Student: The target is citrate synthase from Scalindua: MANTERLLSTSEILRVLDIPSYRLDYLFKSRKLKAEDFTTLDNGHRIYKKSDINKIREALFEVSSK

The starting minibinder is: QLISQDDAMNIIYKVLSDALPDIDLLPPMDSFARKMERKGRPRGAERSLASVVRDFIEAQEEFFEEEGDEYGMTEEDYERIIAILRELLRRAEQ

The predicted pose of the binder on its target:
């Protein structure tokens, strides 16, 4: 494994970004975030790396600047 | 039953986005969130689903009139949104 970053759940991402879940859902549904760029566990839950926080934050900023 | 305002908005978004995949729902959702913030209603406020849906329906008339053209929302889109929200409200009040 080339990276040992701490893994984060969806709940942790929402807490760190301080956003409701519909904002994150929108980013995937609108394809601002691509599900294939993230890890999905066998139970269907998505997990994130700490570095993904910046990717998500940038996508949120792009949407809100309109 | 009381839930957080954020949880109620998540339910509204899920219901609308499942039924209307062709409509960009972020502008009306954001408009409502800003309106609630200006009224001093925190995102975690405990409210019934019905009360939040009622507020959302009211807010959509204003949004459609003032910003609908900017976001390309047709009268048909607005009517579809309102019809779904009224059914959600009816179910929430049972």
């Amino acid at each position: 494994m080339a990276n040992t970053e701490r893994l984060l759940s969806t709940s942790e991402i929402l807490r760190v970004l301080d956003i409701p879940s519909y904002r994150l859902d929108y980013l995937f549904k609108s394809r601002k975030l691509k599900a294939e760029d993230f890890t999905t566990l066998d139970n269907g839950h998505r997990i994130y790396k700490k570095s993904d926080i910046n990717k998500i934050r940038e996508a949120l900023f792009e949407v809100s600047s309109k | 039953q009381l839930i957080s305002q954020d949880d109620a908005m998540n339910i509204i978004y899920k219901v609308l986005s499942d039924a209307l995949p062709d409509i960009d729902l972020l502008p009306p959702m954001d408009s409502f969130a800003r309106k609630m913030e200006r009224k001093g209603r925190p995102r975690g406020a405990e409210r019934s689903l019905a009360s939040v849906v009622r507020d959302f329906i009211e807010a959509q008339e204003e949004f459609f009139e003032e910003e609908g053209d900017e976001y390309g929302m047709t009268e048909e889109d607005y009517e579809r949104i309102i019809a779904i929200l009224r059914e959600l409200l009816r179910r929430a009040e049972q």

Tutor: Every structure and binding outcome here comes from computation, not measurement.

Student: The first design carries M29K. Binder Met29, in helix 2, rests against target Tyr22. Which way does binding change, if at all?

Tutor: Downward: predicted binding deteriorates. The variant has no reliable placement on the target, so the lysine's contacts are unknown. A charged tip probably suits that aromatic ring less well than methionine's nonpolar end. The starting design remains the parent.

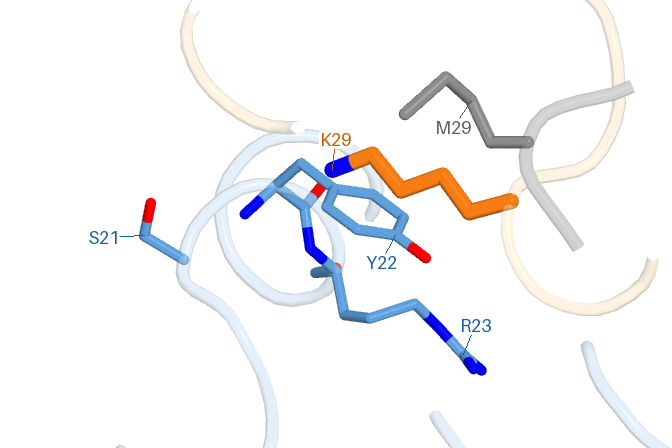
M29K is overlaid on the parent's pose near target Ser21, Tyr22 and Arg23, with the old side chain gray, the new one orange and target residues blue. Here and below, any dashes link polar atoms that lie close in one sampled model; the description keeps to bonds found in a majority of the models.

Student: Binder Ser17 touches and hydrogen-bonds to target Lys29, and binder Asp24 does likewise with target Tyr26. Binder Arg43 forms a salt bridge with target Asp18, hydrogen-bonds to its backbone and touches target Ile19. What happens with S17L, D24F and R43Y together?

Tutor: Binding probably deteriorates, and the parent stays. The prediction yields no dependable bound arrangement. Trading polar partners for greasier side chains may sacrifice those bonds, though no single edit can be blamed.

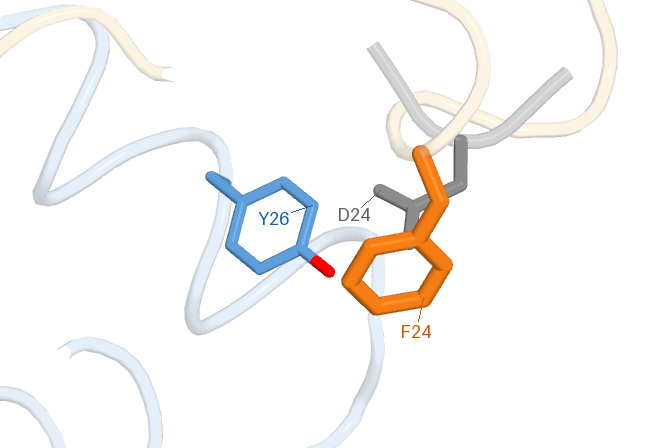
D24F is overlaid on the parent's pose beside target Tyr26.

Student: Does M29I, replacing the methionine against target Tyr22, weaken or strengthen the association?

Tutor: It is predicted to weaken it, so Met29 stays. Where the variant sits is uncertain. Isoleucine is also nonpolar, which suggests that methionine's reach and unbranched shape matter as well.

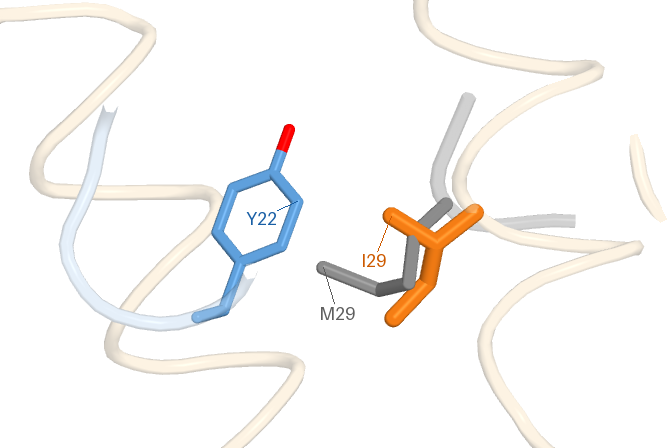
M29I is shown with target Tyr22.

Student: Suppose the parent acquires R43G, at the loop arginine that meets target Asp18 and Ile19. Where would binding move?

Tutor: Downward, most likely, and the edit is dropped. No trustworthy complex emerges from the prediction. Glycine has no side chain to pair with target Asp18, and it may also loosen the loop.

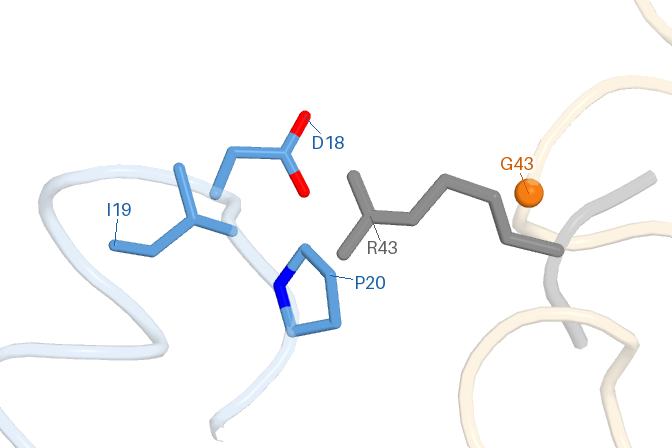
R43G is shown with target Asp18, Ile19 and Pro20.

Student: Binder Lys39, in helix 2, has no lasting contact with the target. Which direction does affinity move with K39E?

Tutor: Upward, in the prediction, and this design becomes the parent. Glu39 makes no lasting contact either, so the contacts don't explain the gain. The charge reversal might act through longer-range electrostatics or the binder's own fold.

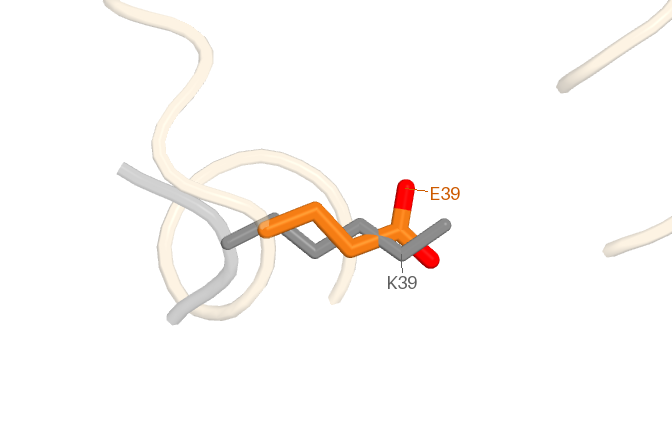
K39E is shown with no target residue near enough to draw.

Student: Binder Asp6, in helix 1, lies against target Pro20, and binder Arg43 still pairs with target Asp18. What is the direction of any change with D6E and R43E?

Tutor: Sharply downward: predicted binding deteriorates, and neither edit is kept. The binder cannot be placed with confidence. Glu43 would put a negative charge near target Asp18, a plausible source of repulsion, but the longer Glu6 could contribute too.

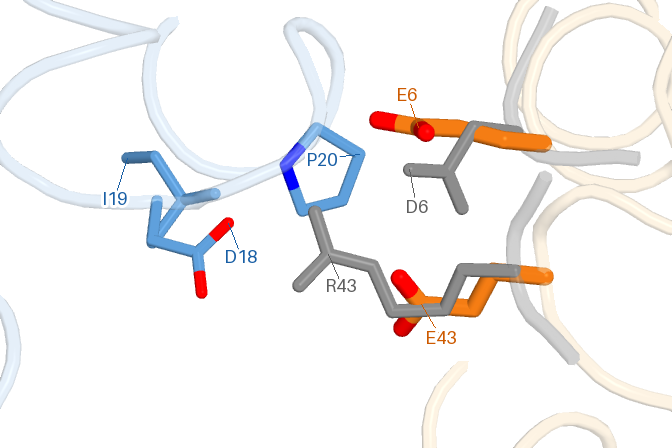
D6E and R43E are shown with target Asp18, Ile19 and Pro20.

Student: What happens when the binder carries only R43Q, at that same partner of target Asp18?

Tutor: Binding is expected to deteriorate greatly, so Arg43 stays. The new contacts are unresolved. Glutamine can hydrogen-bond, but it is shorter and neutral. Together with the glycine result, this suggests that the site needs arginine's positive charge and reach.

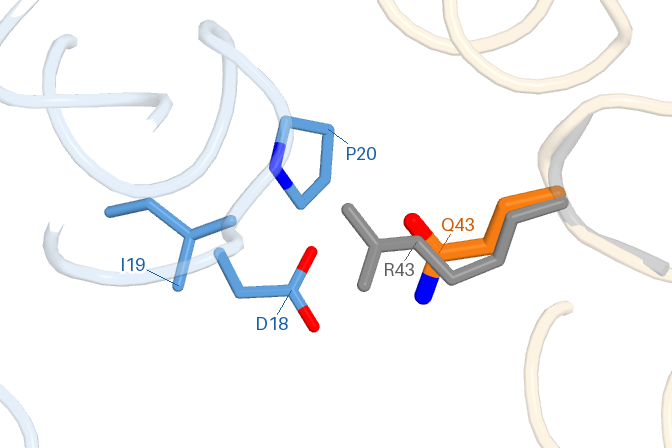
R43Q is overlaid on the parent's pose near target Asp18, Ile19 and Pro20.

Student: In binder helix 1, Met9 touches target Tyr22, while Ser17 lies against target Lys29 and hydrogen-bonds to it, through the backbone as well. Do M9A and S17N weaken or strengthen the association?

Tutor: They strengthen it in the model, and both enter the parent. Ala9 still touches target Tyr22, Asn17 hydrogen-bonds to target Lys29, and binder Arg43 regains contact with target Ile19. A methyl group seems sufficient at position 9, and asparagine's amide oxygen suits a lysine partner. Neither edit can be credited alone.

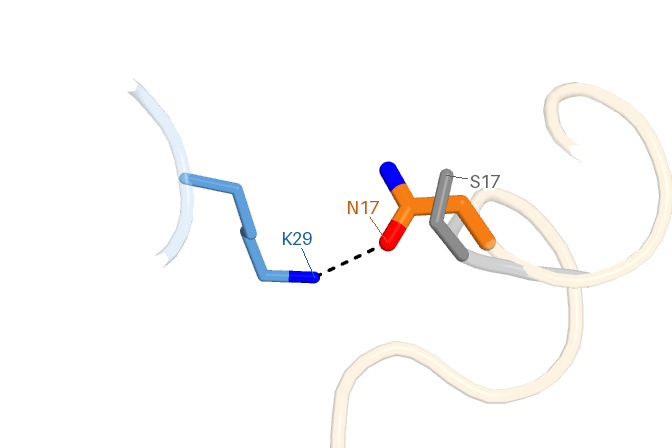
S17N is shown with target Lys29.

Student: Binder Tyr13 contacts target Tyr22 and Tyr26, binder Leu26 contacts target Tyr26 and Val63, and Asp69 in binder helix 3 has no consistent target partner. If the parent acquires Y13W, L26G and D69E, where would binding move?

Tutor: Upward, the prediction says, and all three are carried forward. Trp13 lies against both target tyrosines and also reaches target Asp25. Gly26 only grazes target Tyr26, Glu69 has no consistent target partner, and binder Arg43 loses target Ile19. The broader indole may cover this aromatic patch better, and glycine may relieve crowding, but their effects aren't separated.

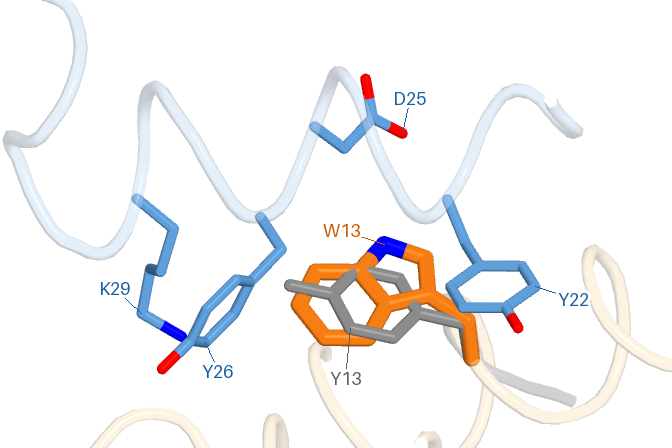
Y13W is shown with target Tyr22, Asp25, Tyr26 and Lys29.

Student: Which direction does affinity move with D6E, L25P and M29Q? Binder Asp6 meets target Pro20, binder Leu25 brushes target Tyr26, and binder Met29 rests against target Tyr22.

Tutor: Predicted affinity moves steeply downward, and the parent is unchanged. No convincing bound arrangement appears. Proline could disturb helix 2, glutamine puts a polar amide where methionine met the ring, and glutamate lengthens position 6. Any of them could contribute.

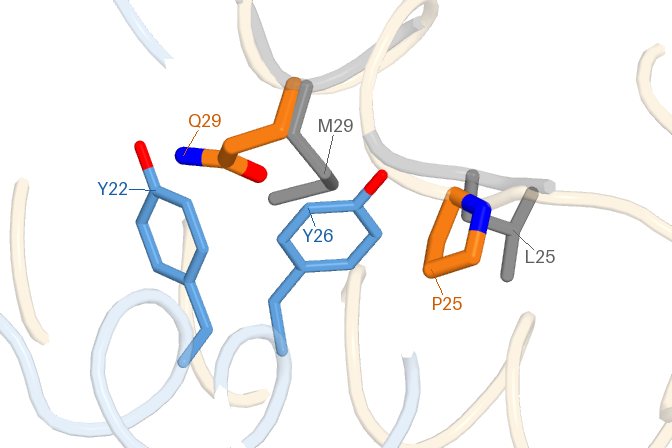
M29Q and L25P are overlaid on the parent's pose near target Tyr22 and Tyr26.

Student: Binder Asn17 hydrogen-bonds to target Lys29, and binder Gly26 skims target Tyr26. Which way does binding change, if at all, with N17H and G26Y?

Tutor: Downward: modelled binding deteriorates greatly, and both are dropped. His17 touches target Lys29 without the hydrogen bond, and binder Pro21 loses its backbone hydrogen bond to that lysine. The binder's new tyrosine contacts target Arg23, Tyr26 and Val63. That added contact apparently cannot offset the lost bonds, or the bulky ring may itself shift the binder.

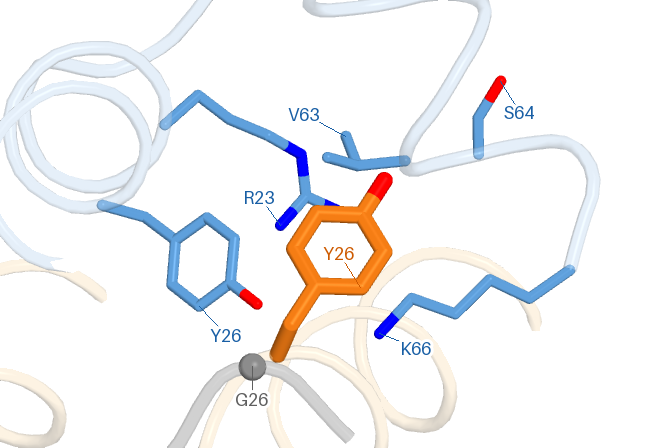
G26Y is shown with target Arg23, Tyr26, Val63, Ser64 and Lys66.

Student: What happens when the binder carries D6S, replacing the aspartate against target Pro20?

Tutor: Binding probably deteriorates, according to the model, so Asp6 stays. Ser6 makes only glancing contact with target Pro20. The smaller side chain likely covers less of the ring, and losing the charge may also matter.

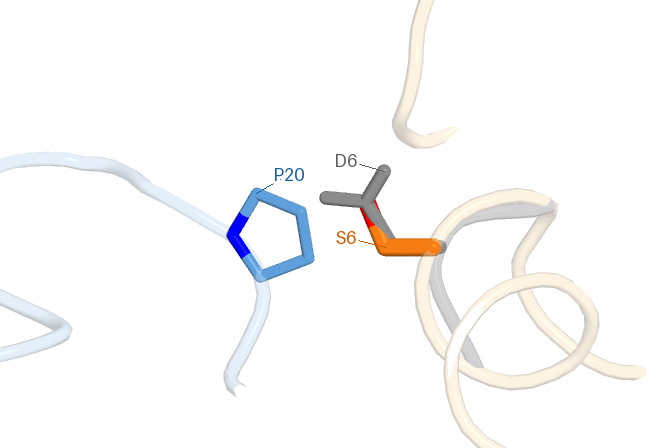
D6S is shown with target Pro20.

Student: Binder Ala9 touches target Tyr22, and binder Trp13 spans target Tyr22, Asp25 and Tyr26. Do A9M and W13Q weaken or strengthen the association?

Tutor: They are predicted to weaken it severely, and the parent stays. The complex is too uncertain for contacts to be read. Losing the indole is a likely cause, since earlier parents accommodate Met9, but this pair doesn't isolate it.

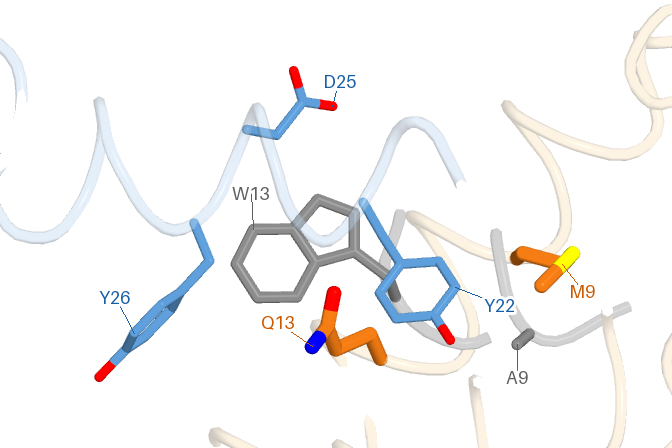
W13Q and A9M are shown with target Tyr22, Asp25 and Tyr26.

Student: Suppose the parent acquires D6L, again at the aspartate beside target Pro20. Where would binding move?

Tutor: Far downward, by the prediction, so the edit is dropped. Leucine's contacts cannot be assigned reliably. Although proline offers a nonpolar surface, a greasier neighbor doesn't help here. With serine also losing ground, aspartate's combination of size and charge seems to matter.

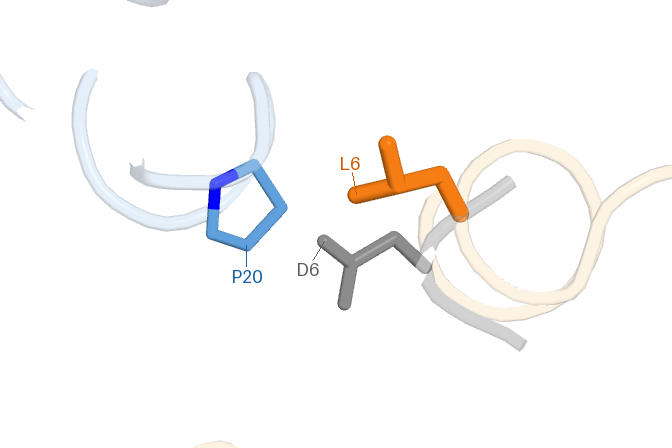
D6L is shown with target Pro20.

Student: Binder Asp30, in helix 2, forms a salt bridge with target Arg23 in the starting design but has no persistent target contact in the parent. Which direction does affinity move with D30E?

Tutor: Nowhere much; predicted affinity stays about level, and the parent keeps Asp30. Glu30 finds no persistent partner either. Lengthening an unengaged side chain while keeping its charge probably changes little.

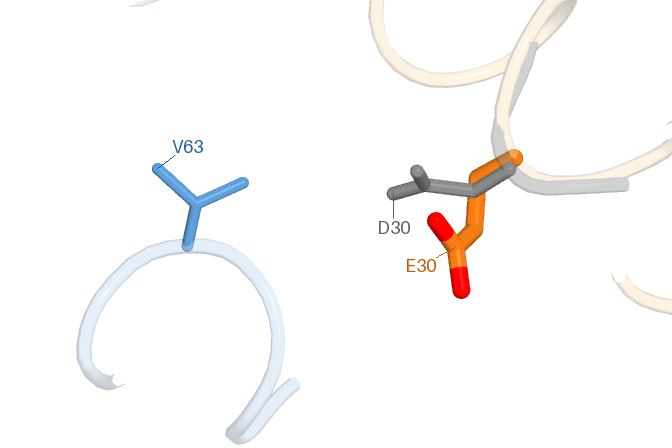
D30E is shown with target Val63.

Student: Binder Met29 still rests against target Tyr22. What is the direction of any change with M29I on this parent?

Tutor: Strongly downward: computed binding deteriorates, and Met29 stays. Ile29 does touch target Tyr22, so the contact alone doesn't explain the loss. As with the earlier M29I design, a shorter side chain branching near the backbone may fit the ring or the helix less well.

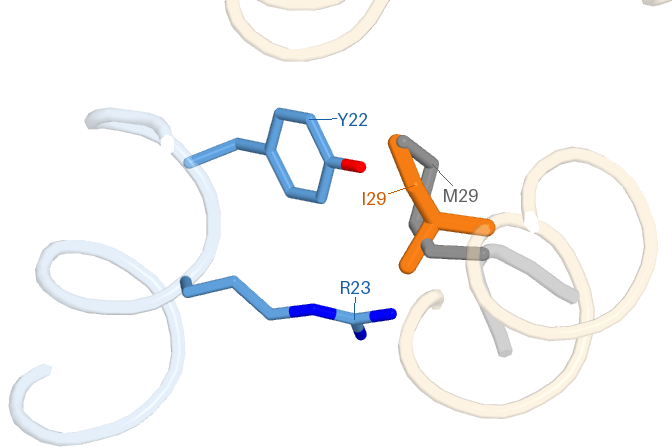
M29I is shown with target Tyr22 and Arg23.

Student: Which design is best overall?

Tutor: The one carrying M9A, Y13W, S17N, L26G, K39E and D69E. Its predicted binding is far better than the starting design's, and its interface is modelled with confidence. Its sequence is: QLISQDDAANIIWKVLNDALPDIDLGPPMDSFARKMEREGRPRGAERSLASVVRDFIEAQEEFFEEEGEEYGMTEEDYERIIAILRELLRRAEQ

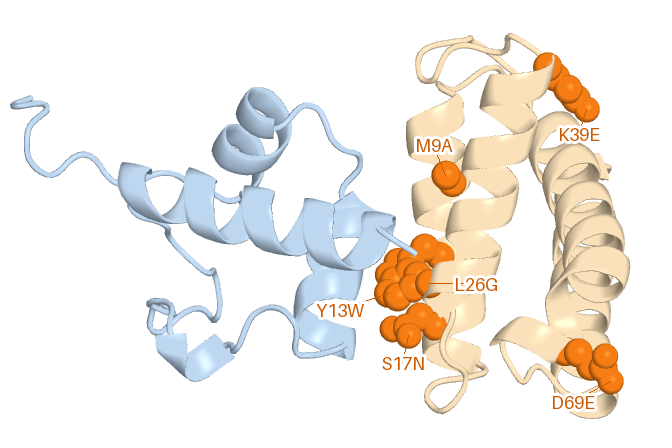
The whole final complex is shown with the target pale blue, the binder pale orange and the side chains that differ from the start as orange spheres.

Student: What does this target want from a binder?

Tutor: The predictions favor a close nonpolar fit around target Tyr22 and Tyr26. The binder supplies a broad aromatic ring at position 13, a small side chain at 9 and flexible methionine at 29, with little bulk at 26. The evidence for 9, 13 and 26, as for 17, comes only from combined edits.

Around that patch, they favor polar partners. Binder Arg43 pairs with target Asp18, binder Asp6 sits against target Pro20, and binder Asn17 and the Pro21 backbone hydrogen-bond to target Lys29. Binder Asn10 hydrogen-bonds to target Ser21 and the backbone of Tyr22, and binder Asp24 to target Tyr26, though neither is tested alone. Glutamate is preferred to lysine at binder position 39 without lasting contact.

The predictions disfavor removing Arg43's positive charge, replacing Met29 with a charged or branched residue, and swapping Asp6 for serine or leucine. They also disfavor combinations that remove Trp13's ring or give up the hydrogen bonds to target Lys29, even for extra contact elsewhere.